The binder covers a patch of a bacterial nucleotidyltransferase where a helix, aromatic at one end and polar at the other, lies beside a strand and loops bearing charged side chains.

Target sequence: MSRLTNILAKLRAHEVELRERGVVHVAVFGSVVRSEHRADSDVDLFVDLTPKVADDFFAYAGIAADLEQIVGQEVDVARRDRLRAHVRPSAEAQAVYAF

Starting binder, a nanobody (VHH): QVQLQESGGGLVQAGGSLRLSCAASGHLSRSGLIGWFRQAPGKEREFVGAIFLSRGVASYADSVKDRFTISRDNAKNTVYLEMNNLKPEDTAVYYCAARRGYPYYSPSEADYAYWGQGTQVTVSS

The two are predicted to dock like this:
């Protein structure tokens, strides 16, 4: 079972719970998707959040912590709408959505 | 388990600047959050600001938002509170704090399990 497939399965298993927290979408991108990762590298995730949660720093930090616990690995959680302009098109094109 | 130690406090004139350090020993998760709190004499401990370690994004209490900056140095396992344009009402013992685990973050001190001993900041007029 690939690292990507395992991560997606864990995220999908918690979809209802994450949506209740204000997560609209979560996707894996970066080296894990490209199969260029080292075993100890962070998992790059980006999220879409509801507007209410997006403006709440503590809600966002809590979501990142929940995602790390769900995945069971260190994660780097970015907001899709805050990705830098030169990174965002590539990240969106390569991303694999859990939901 | 993490242990936190603040340093950098002292006496400063109003309008001056001071940088506090919060050195951590032990592992700080990259999805973790370090908070700064302060307690003035006779008052409850109040939230000052926090930093999300993974992204280096910080949030601040309204009273300090334009004057204080929180930053991190992950290589040194240290978080900083840069305080500018200090006012006498900023006089307090300043604490850094880390949460213990999962659940939700908030500005409430109840969500933090690991605390430093505090460092005194005194702003004279």
């Amino acid at each position: 079972m690939s690292r990507l497939t395992n991560i997606l399965a864990k995220l999908r298993a918690h979809e209802v719970e994450l949506r209740e927290r204000g997560v609209v979408h979560v996707a894996v991108f970066g080296s894990v998707v490209r199969s260029e990762h080292r075993a100890d590298s962070d998992v790059d995730l980006f999220v879409d959040l509801t507007p209410k949660v997006a403006d709440d720093f503590f809600a966002y930090a809590g979501i990142a912590a929940d995602l790390e616990q769900i995945v069971g690995q260190e994660v780097d959680v970015a907001r899709r709408d805050r990705l830098r302009a030169h990174v965002r098109p590539s990240a969106e094109a390569q991303a694999v959505y859990a939901f | 388990q993490v242990q936190l130690q603040e340093s950098g406090g002292g006496l400063v004139q109003a309008g001056g600047s001071l940088r506090l350090s919060c050195a951590a020993s032990g592992h700080l998760s990259r999805s973790g959050l370090i908070g700064w709190f302060r307690q003035a004499p006779g008052k409850e401990r109040e939230f000052v600001g926090a930093i999300f370690l993974s992204r280096g994004v910080a949030s601040y209490a309204d009273s300090v938002k334009d004057r204080f900056t929180i930053s991190r140095d992950n290589a040194k396992n240290t978080v900083y509170l840069e305080m500018n344009n200090l006012k006498p009402e900023d006089t307090a013992v300043y604490y850094c704090a880390a949460r213990r685990g999962y659940p939700y973050y908030s500005p409430s001190e109840a969500d933090y399990a690991y605390w430093g001993q505090g460092t005194q900041v005194t702003v004279s007029s």

Numbering is sequential along each chain and follows no antibody scheme. All structures and outcomes here are computed predictions, and real binding may differ. Each mutant is built on and compared with the template, the best design so far.

## Mutant 1: L33I/P107A

Leu33 in the binder's CDR1 loop rests on target Phe57 and Phe58, and Pro107 in CDR3 on Phe58. The L33I/P107A variant is predicted to bind more strongly and becomes the template. Ile33 also reaches target Ala61, while Ala107 only grazes Phe58. Either change may ease the fit against the helix.

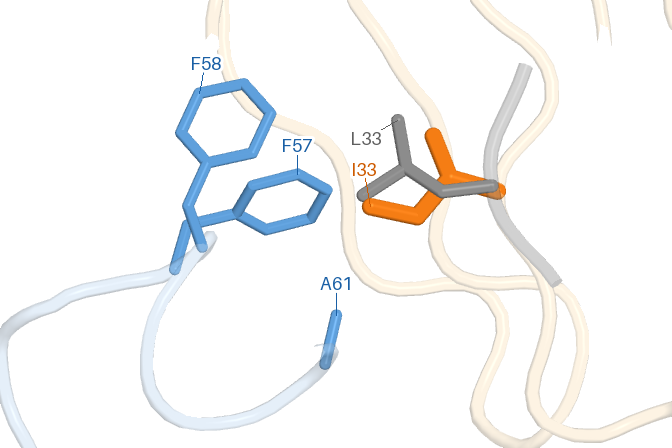
L33I beside target Phe57, Phe58 and Ala61, with the old side chain gray, the new orange and the target blue. Throughout, dashed lines are the polar contacts of just the one model drawn; the text follows the consensus of the predictions, so the two can differ.

## Mutant 2: A50V/G101V

Ala50 in CDR2 touches target Phe57; Gly101 in CDR3 has no steady partner. With A50V/G101V, predicted binding is sharply down. No reliable binding pose emerges. Valine may crowd Phe57 or restrict a turn that needs glycine's flexibility.

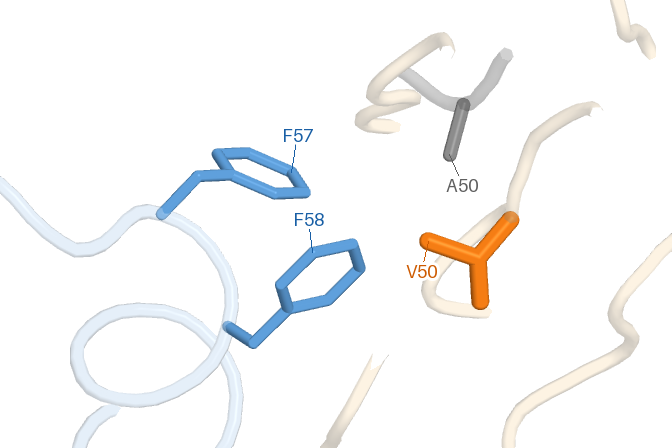
A50V beside target Phe57 and Phe58.

## Mutant 3: S31H/P103L

Ser31 in CDR1 lies against target Ala64 and hydrogen-bonds to Glu68; Pro103 in CDR3 touches target Asp66. S31H/P103L is modelled as strongly affinity-reducing. The binder's placement becomes uncertain, perhaps because one or both larger side chains lack room.

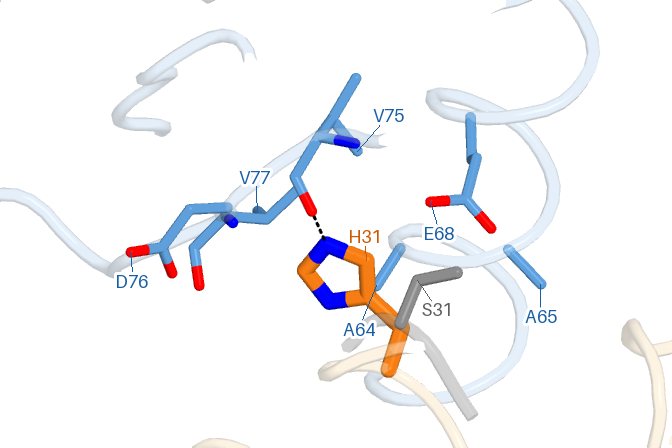
S31H near target Ala64, Glu68 and Val75.

## Mutant 4: F52L/R55D

In CDR2, Phe52 covers target Phe57, Tyr60, Ala61 and Ala64, while Arg55 touches target Ala78 and forms a salt bridge with Asp76. The F52L/R55D variant is a far stronger predicted binder and becomes the template.

Leu52 keeps those helix contacts except Ala64, and Asp55 hydrogen-bonds to target Tyr60. Binder Ser54, Val57 and Ala107 settle against target Val77, Arg82 and Phe58 respectively, though Ser54 loses its bond to Asp76 and binder Ile33 leaves Ala61. The smaller pair may let CDR2 seat better, outweighing the lost salt bridge.

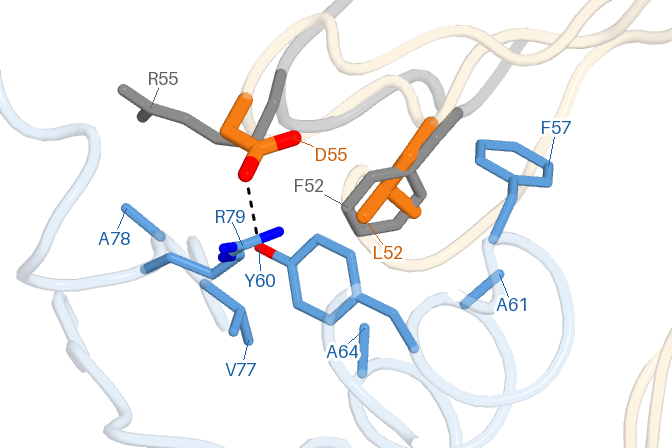
F52L/R55D among target Phe57, Tyr60, Ala61 and Ala78.

## Mutant 5: V57S

Val57 in CDR2 leans on target Arg82. With V57S, predicted binding is up, and the mutation is carried forward. Serine touches target Phe57 instead. A small polar side chain probably suits this border between aromatic and charged surface.

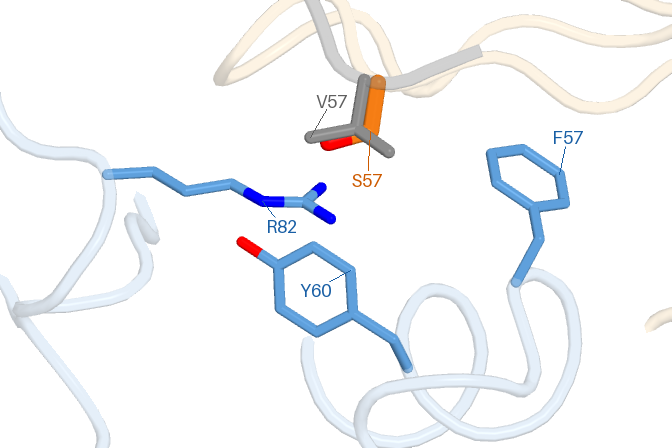
V57S near target Phe57, Tyr60 and Arg82.

## Mutant 6: I51L/S54R

In CDR2, Ile51 grazes target Phe57, while Ser54 touches target Asp76 and hydrogen-bonds to the Val77 backbone. I51L/S54R is computed to reduce affinity greatly. No convincing complex forms, possibly because arginine cannot fit so close to the strand.

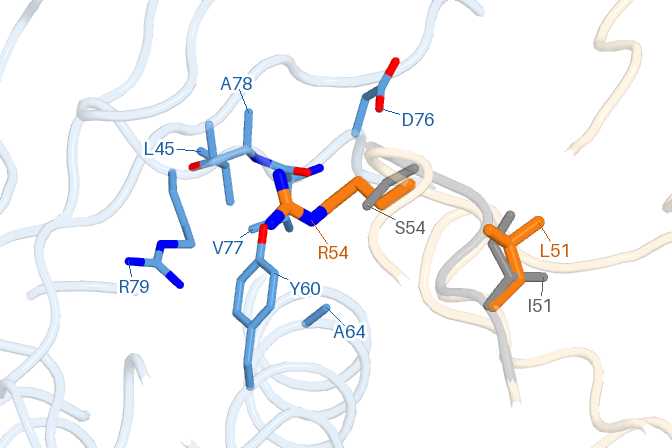
I51L/S54R laid onto the earlier pose, near target Tyr60, Asp76 and Val77.

## Mutant 7: D55S/P103L

Binder Asp55 hydrogen-bonds to target Tyr60, and binder Pro103 meets Asp66. The D55S/P103L variant is predicted to be a much weaker binder. Its pose is unresolved. Serine may fall short of Tyr60, but P103L also appeared in mutant 3 and could be responsible.

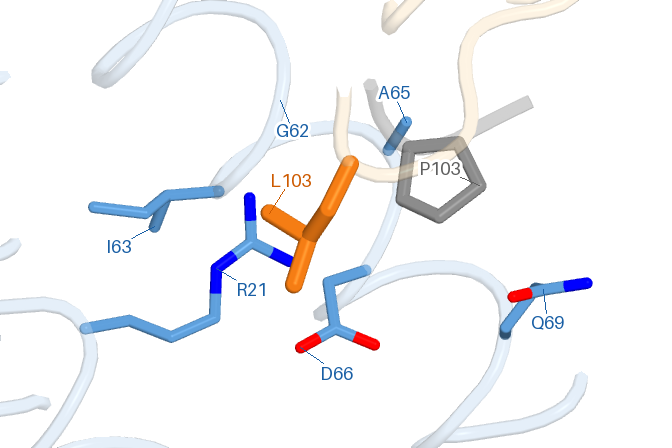
P103L laid onto the earlier pose, near target Arg21, Asp66 and Gln69.

## Mutant 8: L52M/D55Y

Binder Leu52 sits on target Phe57, Tyr60 and Ala61, and binder Asp55 bonds to Tyr60. With L52M/D55Y, modelled binding falls steeply. Met52 keeps the same partners, but Tyr55 leaves Tyr60 to lie along the target strand and hydrogen-bond to Asp44. Binder Ser54 and Ser57 lose packing, suggesting that the ring displaces its neighbours.

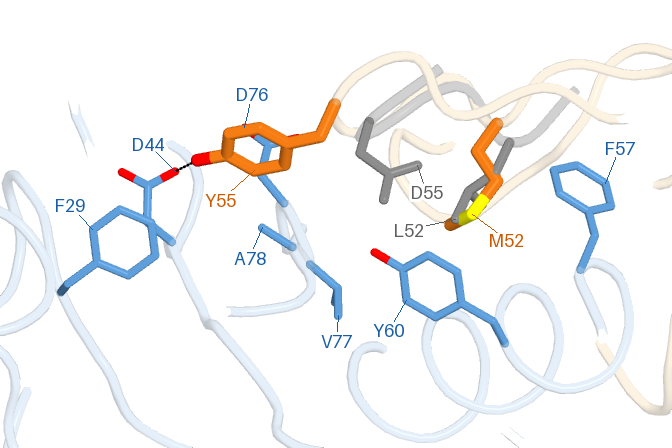
L52M/D55Y near target Asp44, Phe57, Tyr60 and Asp76.

## Mutant 9: Y102P/Y112F

In CDR3, Tyr102 and Tyr112 only brush target Ala65 and Phe58 respectively. Y102P/Y112F is predicted to be roughly affinity-neutral, so the template stays. Neither replacement makes steady contact, although binder Arg30 gains a salt bridge to target Asp42. Both tyrosines seem peripheral.

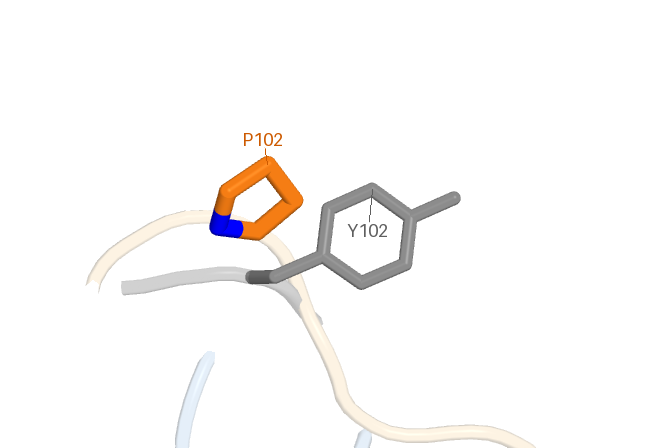
Y102P, with no target residue close enough to draw.

## Mutant 10: I33V/D55E

Binder Ile33 contacts target Phe57 and Phe58, while binder Asp55 holds Tyr60. The I33V/D55E variant is expected to bind far more weakly. It finds no dependable pose. Both mutations preserve chemistry but alter size by one carbon, so reach may matter at either site.

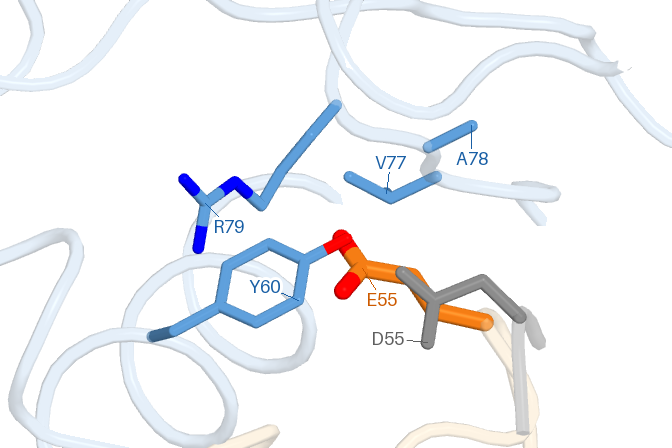
D55E laid onto the earlier pose, near target Tyr60, Ala78 and Arg79.

## Mutant 11: P103S

Binder Pro103 rests against target Asp66. With P103S, predicted binding is about flat, and proline stays. Serine only skims target Gly62, suggesting that the ring and its Asp66 contact are dispensable when the replacement is small.

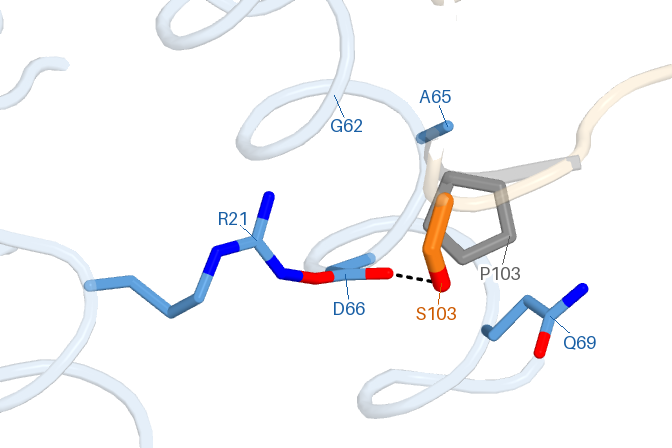
P103S near target Gly62, Asp66 and Gln69.

## Mutant 12: R30L

Arg30 in CDR1 forms a salt bridge with target Asp76 in this template. R30L is modelled as strongly affinity-reducing. The binder can no longer be placed reliably. Leucine probably suits this acidic patch poorly, offering neither positive charge nor side-chain hydrogen bonds.

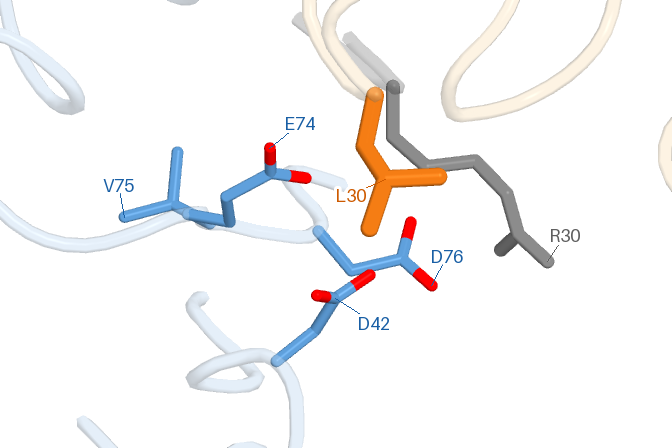
R30L laid onto the earlier pose, near target Asp42, Glu74 and Asp76.

## Mutant 13: S54G/R100Q

Binder Ser54 touches target Asp76 and bonds to the Val77 backbone; Arg100 in CDR3 has no steady partner. The S54G/R100Q variant is a stronger predicted binder and becomes the template. Gly54 scarcely reaches Asp76, Gln100 makes no lasting contact, and binder Tyr105 leaves target Phe58. The contacts do not explain the gain.

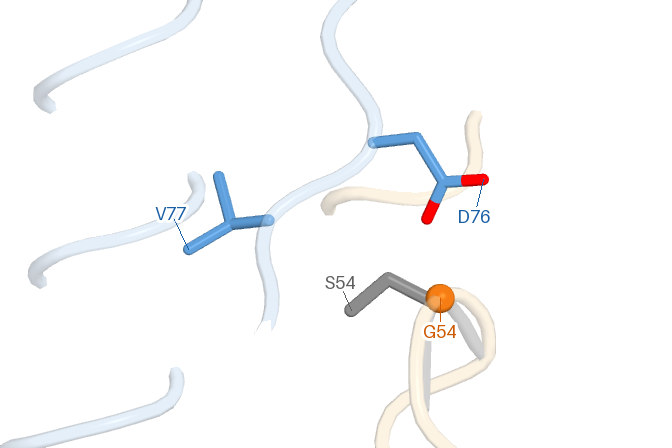
S54G beside target Asp76 and Val77.

## Mutant 14: G54H

Binder Gly54 just brushes target Asp76. With G54H, computed binding is sharply down. No clear pose remains. This single mutation suggests that there is little room beside the strand: light contact need not mean free space.

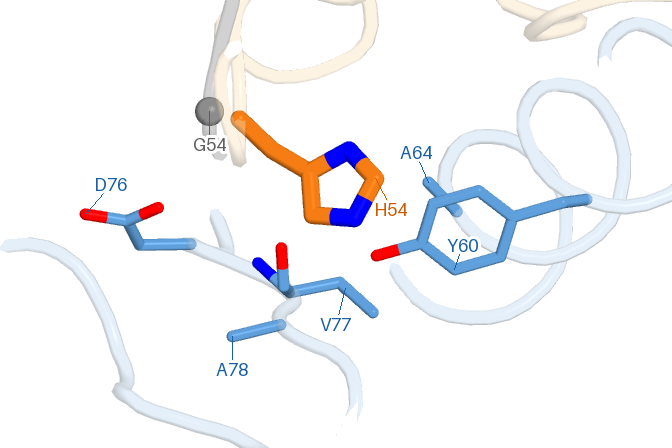
G54H laid onto the earlier pose, near target Tyr60, Asp76 and Val77.

## Mutant 15: S106V

Ser106 in CDR3 lightly touches target Phe58. S106V is predicted to reduce affinity greatly. Valine engages target Phe57 and Phe58, but the pose shifts. Binder Tyr102 gains contacts, while CDR1's His27 and Ser29 lose hydrogen bonds to target Glu74 and Glu68. Local packing apparently comes at the expense of the wider interface.

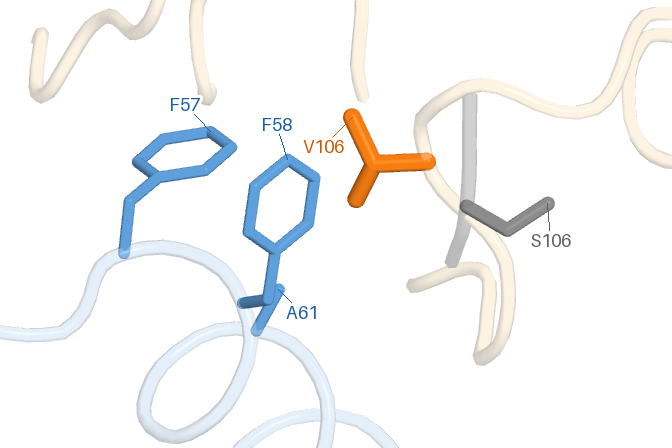
S106V near target Phe57, Phe58 and Ala61, with the old binder laid onto the new pose.

## Mutant 16: S31W/P103I

Binder Ser31 touches target Ala64 and bonds to Glu68; binder Pro103 now touches Gln69 and bonds through its backbone to Arg21. The S31W/P103I variant is a much weaker binder in the prediction. Trp31 spreads across helix and strand, bonding to the target's Val75 backbone, and Ile103 lies against Arg21. Both original hydrogen bonds disappear, as do those from binder His27 to Glu74 and binder Asp55 to Tyr60. The added bulk probably disturbs this polar network.

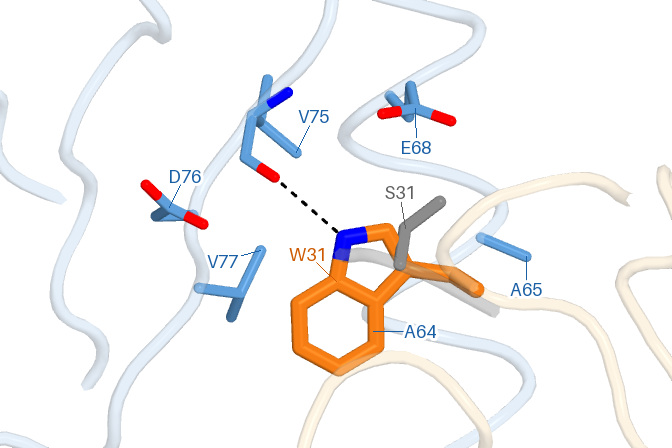
S31W near target Ala64, Glu68 and Val75.

## Mutant 17: G101A/S106L

The backbone of binder Gly101 now hydrogen-bonds to target Gln69, and binder Ser106 grazes Phe58. With G101A/S106L, predicted binding is down. Ala101 loses that bond and touches target Ala65, which binder Tyr105 vacates. Leu106 adds no packing, though binder Ser31 gains a bond to the target's Ala64 backbone. The loop may fit better with glycine.

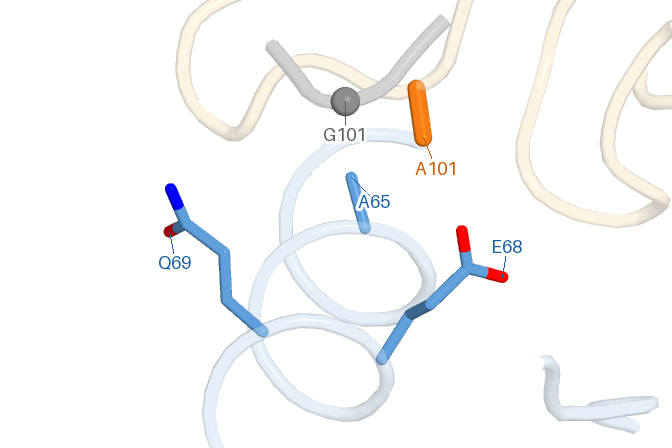
G101A near target Ala65, Glu68 and Gln69.

## Mutant 18: G54Y/A58V

In CDR2, Gly54 and Ala58 make glancing contact with target Asp76 and Phe57 respectively. G54Y/A58V is computed to be strongly affinity-reducing. The complex is poorly defined, consistent with crowding at position 54, although Val58 may contribute.

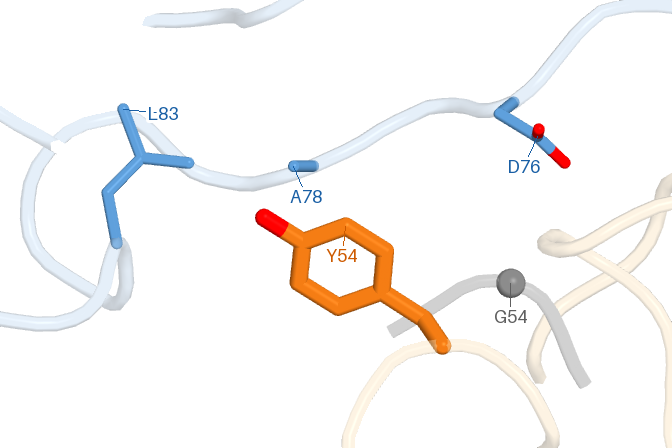
G54Y near target Asp76, Ala78 and Leu83.

## Mutant 19: L52Q/Y105H

Binder Leu52 covers target Phe57, Tyr60, Ala61 and Ala64, while Tyr105 in CDR3 lies over target Ala61, Gly62 and Ala65. The L52Q/Y105H variant is predicted to bind far more weakly. No trustworthy pose results, plausibly because more polar side chains match this largely nonpolar face poorly.

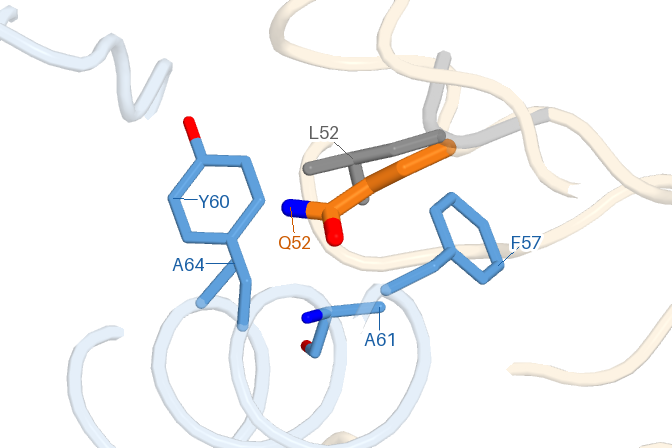
L52Q laid onto the earlier pose, near target Phe57, Tyr60, Ala61 and Ala64.

## The resulting design

The best design is mutant 13, which carries L33I/F52L/S54G/R55D/V57S/R100Q/P107A. It has a confidently modelled interface and is predicted to bind far better than the start.

Final sequence: QVQLQESGGGLVQAGGSLRLSCAASGHLSRSGIIGWFRQAPGKEREFVGAILLGDGSASYADSVKDRFTISRDNAKNTVYLEMNNLKPEDTAVYYCAARQGYPYYSASEADYAYWGQGTQVTVSS

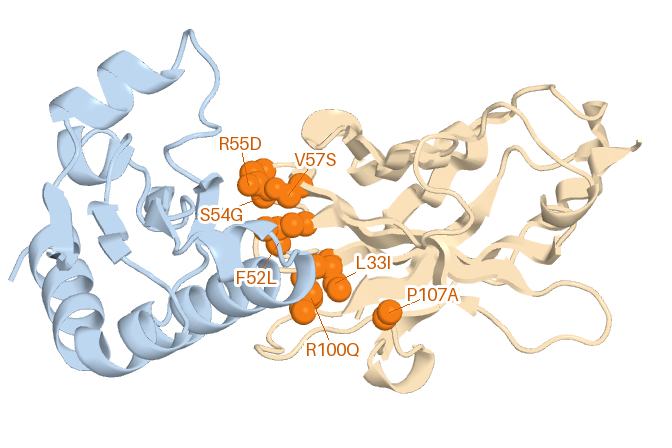
The final complex, with the target pale blue, the binder pale orange and side chains that differ from the start as orange spheres.

The predictions favor closely fitted nonpolar packing on the target helix. Binder Ile33, Ala50 and Leu52 meet target Phe57; the binder's Ala107 and framework Phe47 meet target Phe58; and binder Tyr105 covers the helix's small residues.

Around this core, they favor polar partners. Binder His27 bonds to target Glu74, and binder Ser29 and Ser31 to Glu68. Short polar side chains at binder positions 55 (aspartate) and 57 (serine) reach target Tyr60 and Arg82, while the CDR3 backbone meets target Gln69 and Arg21. Binder position 30 prefers arginine to leucine beside the acidic patch.

The clearest things to avoid in the binder are bulk at 54, a hydrophobic replacement at 30 and a larger nonpolar residue at 106. Paired mutations suggest, less firmly, keeping 31, 50, 101 and 103 small and 52 nonpolar. Across this surface, the predictions favor preserving the surrounding hydrogen bonds over adding packing that displaces them.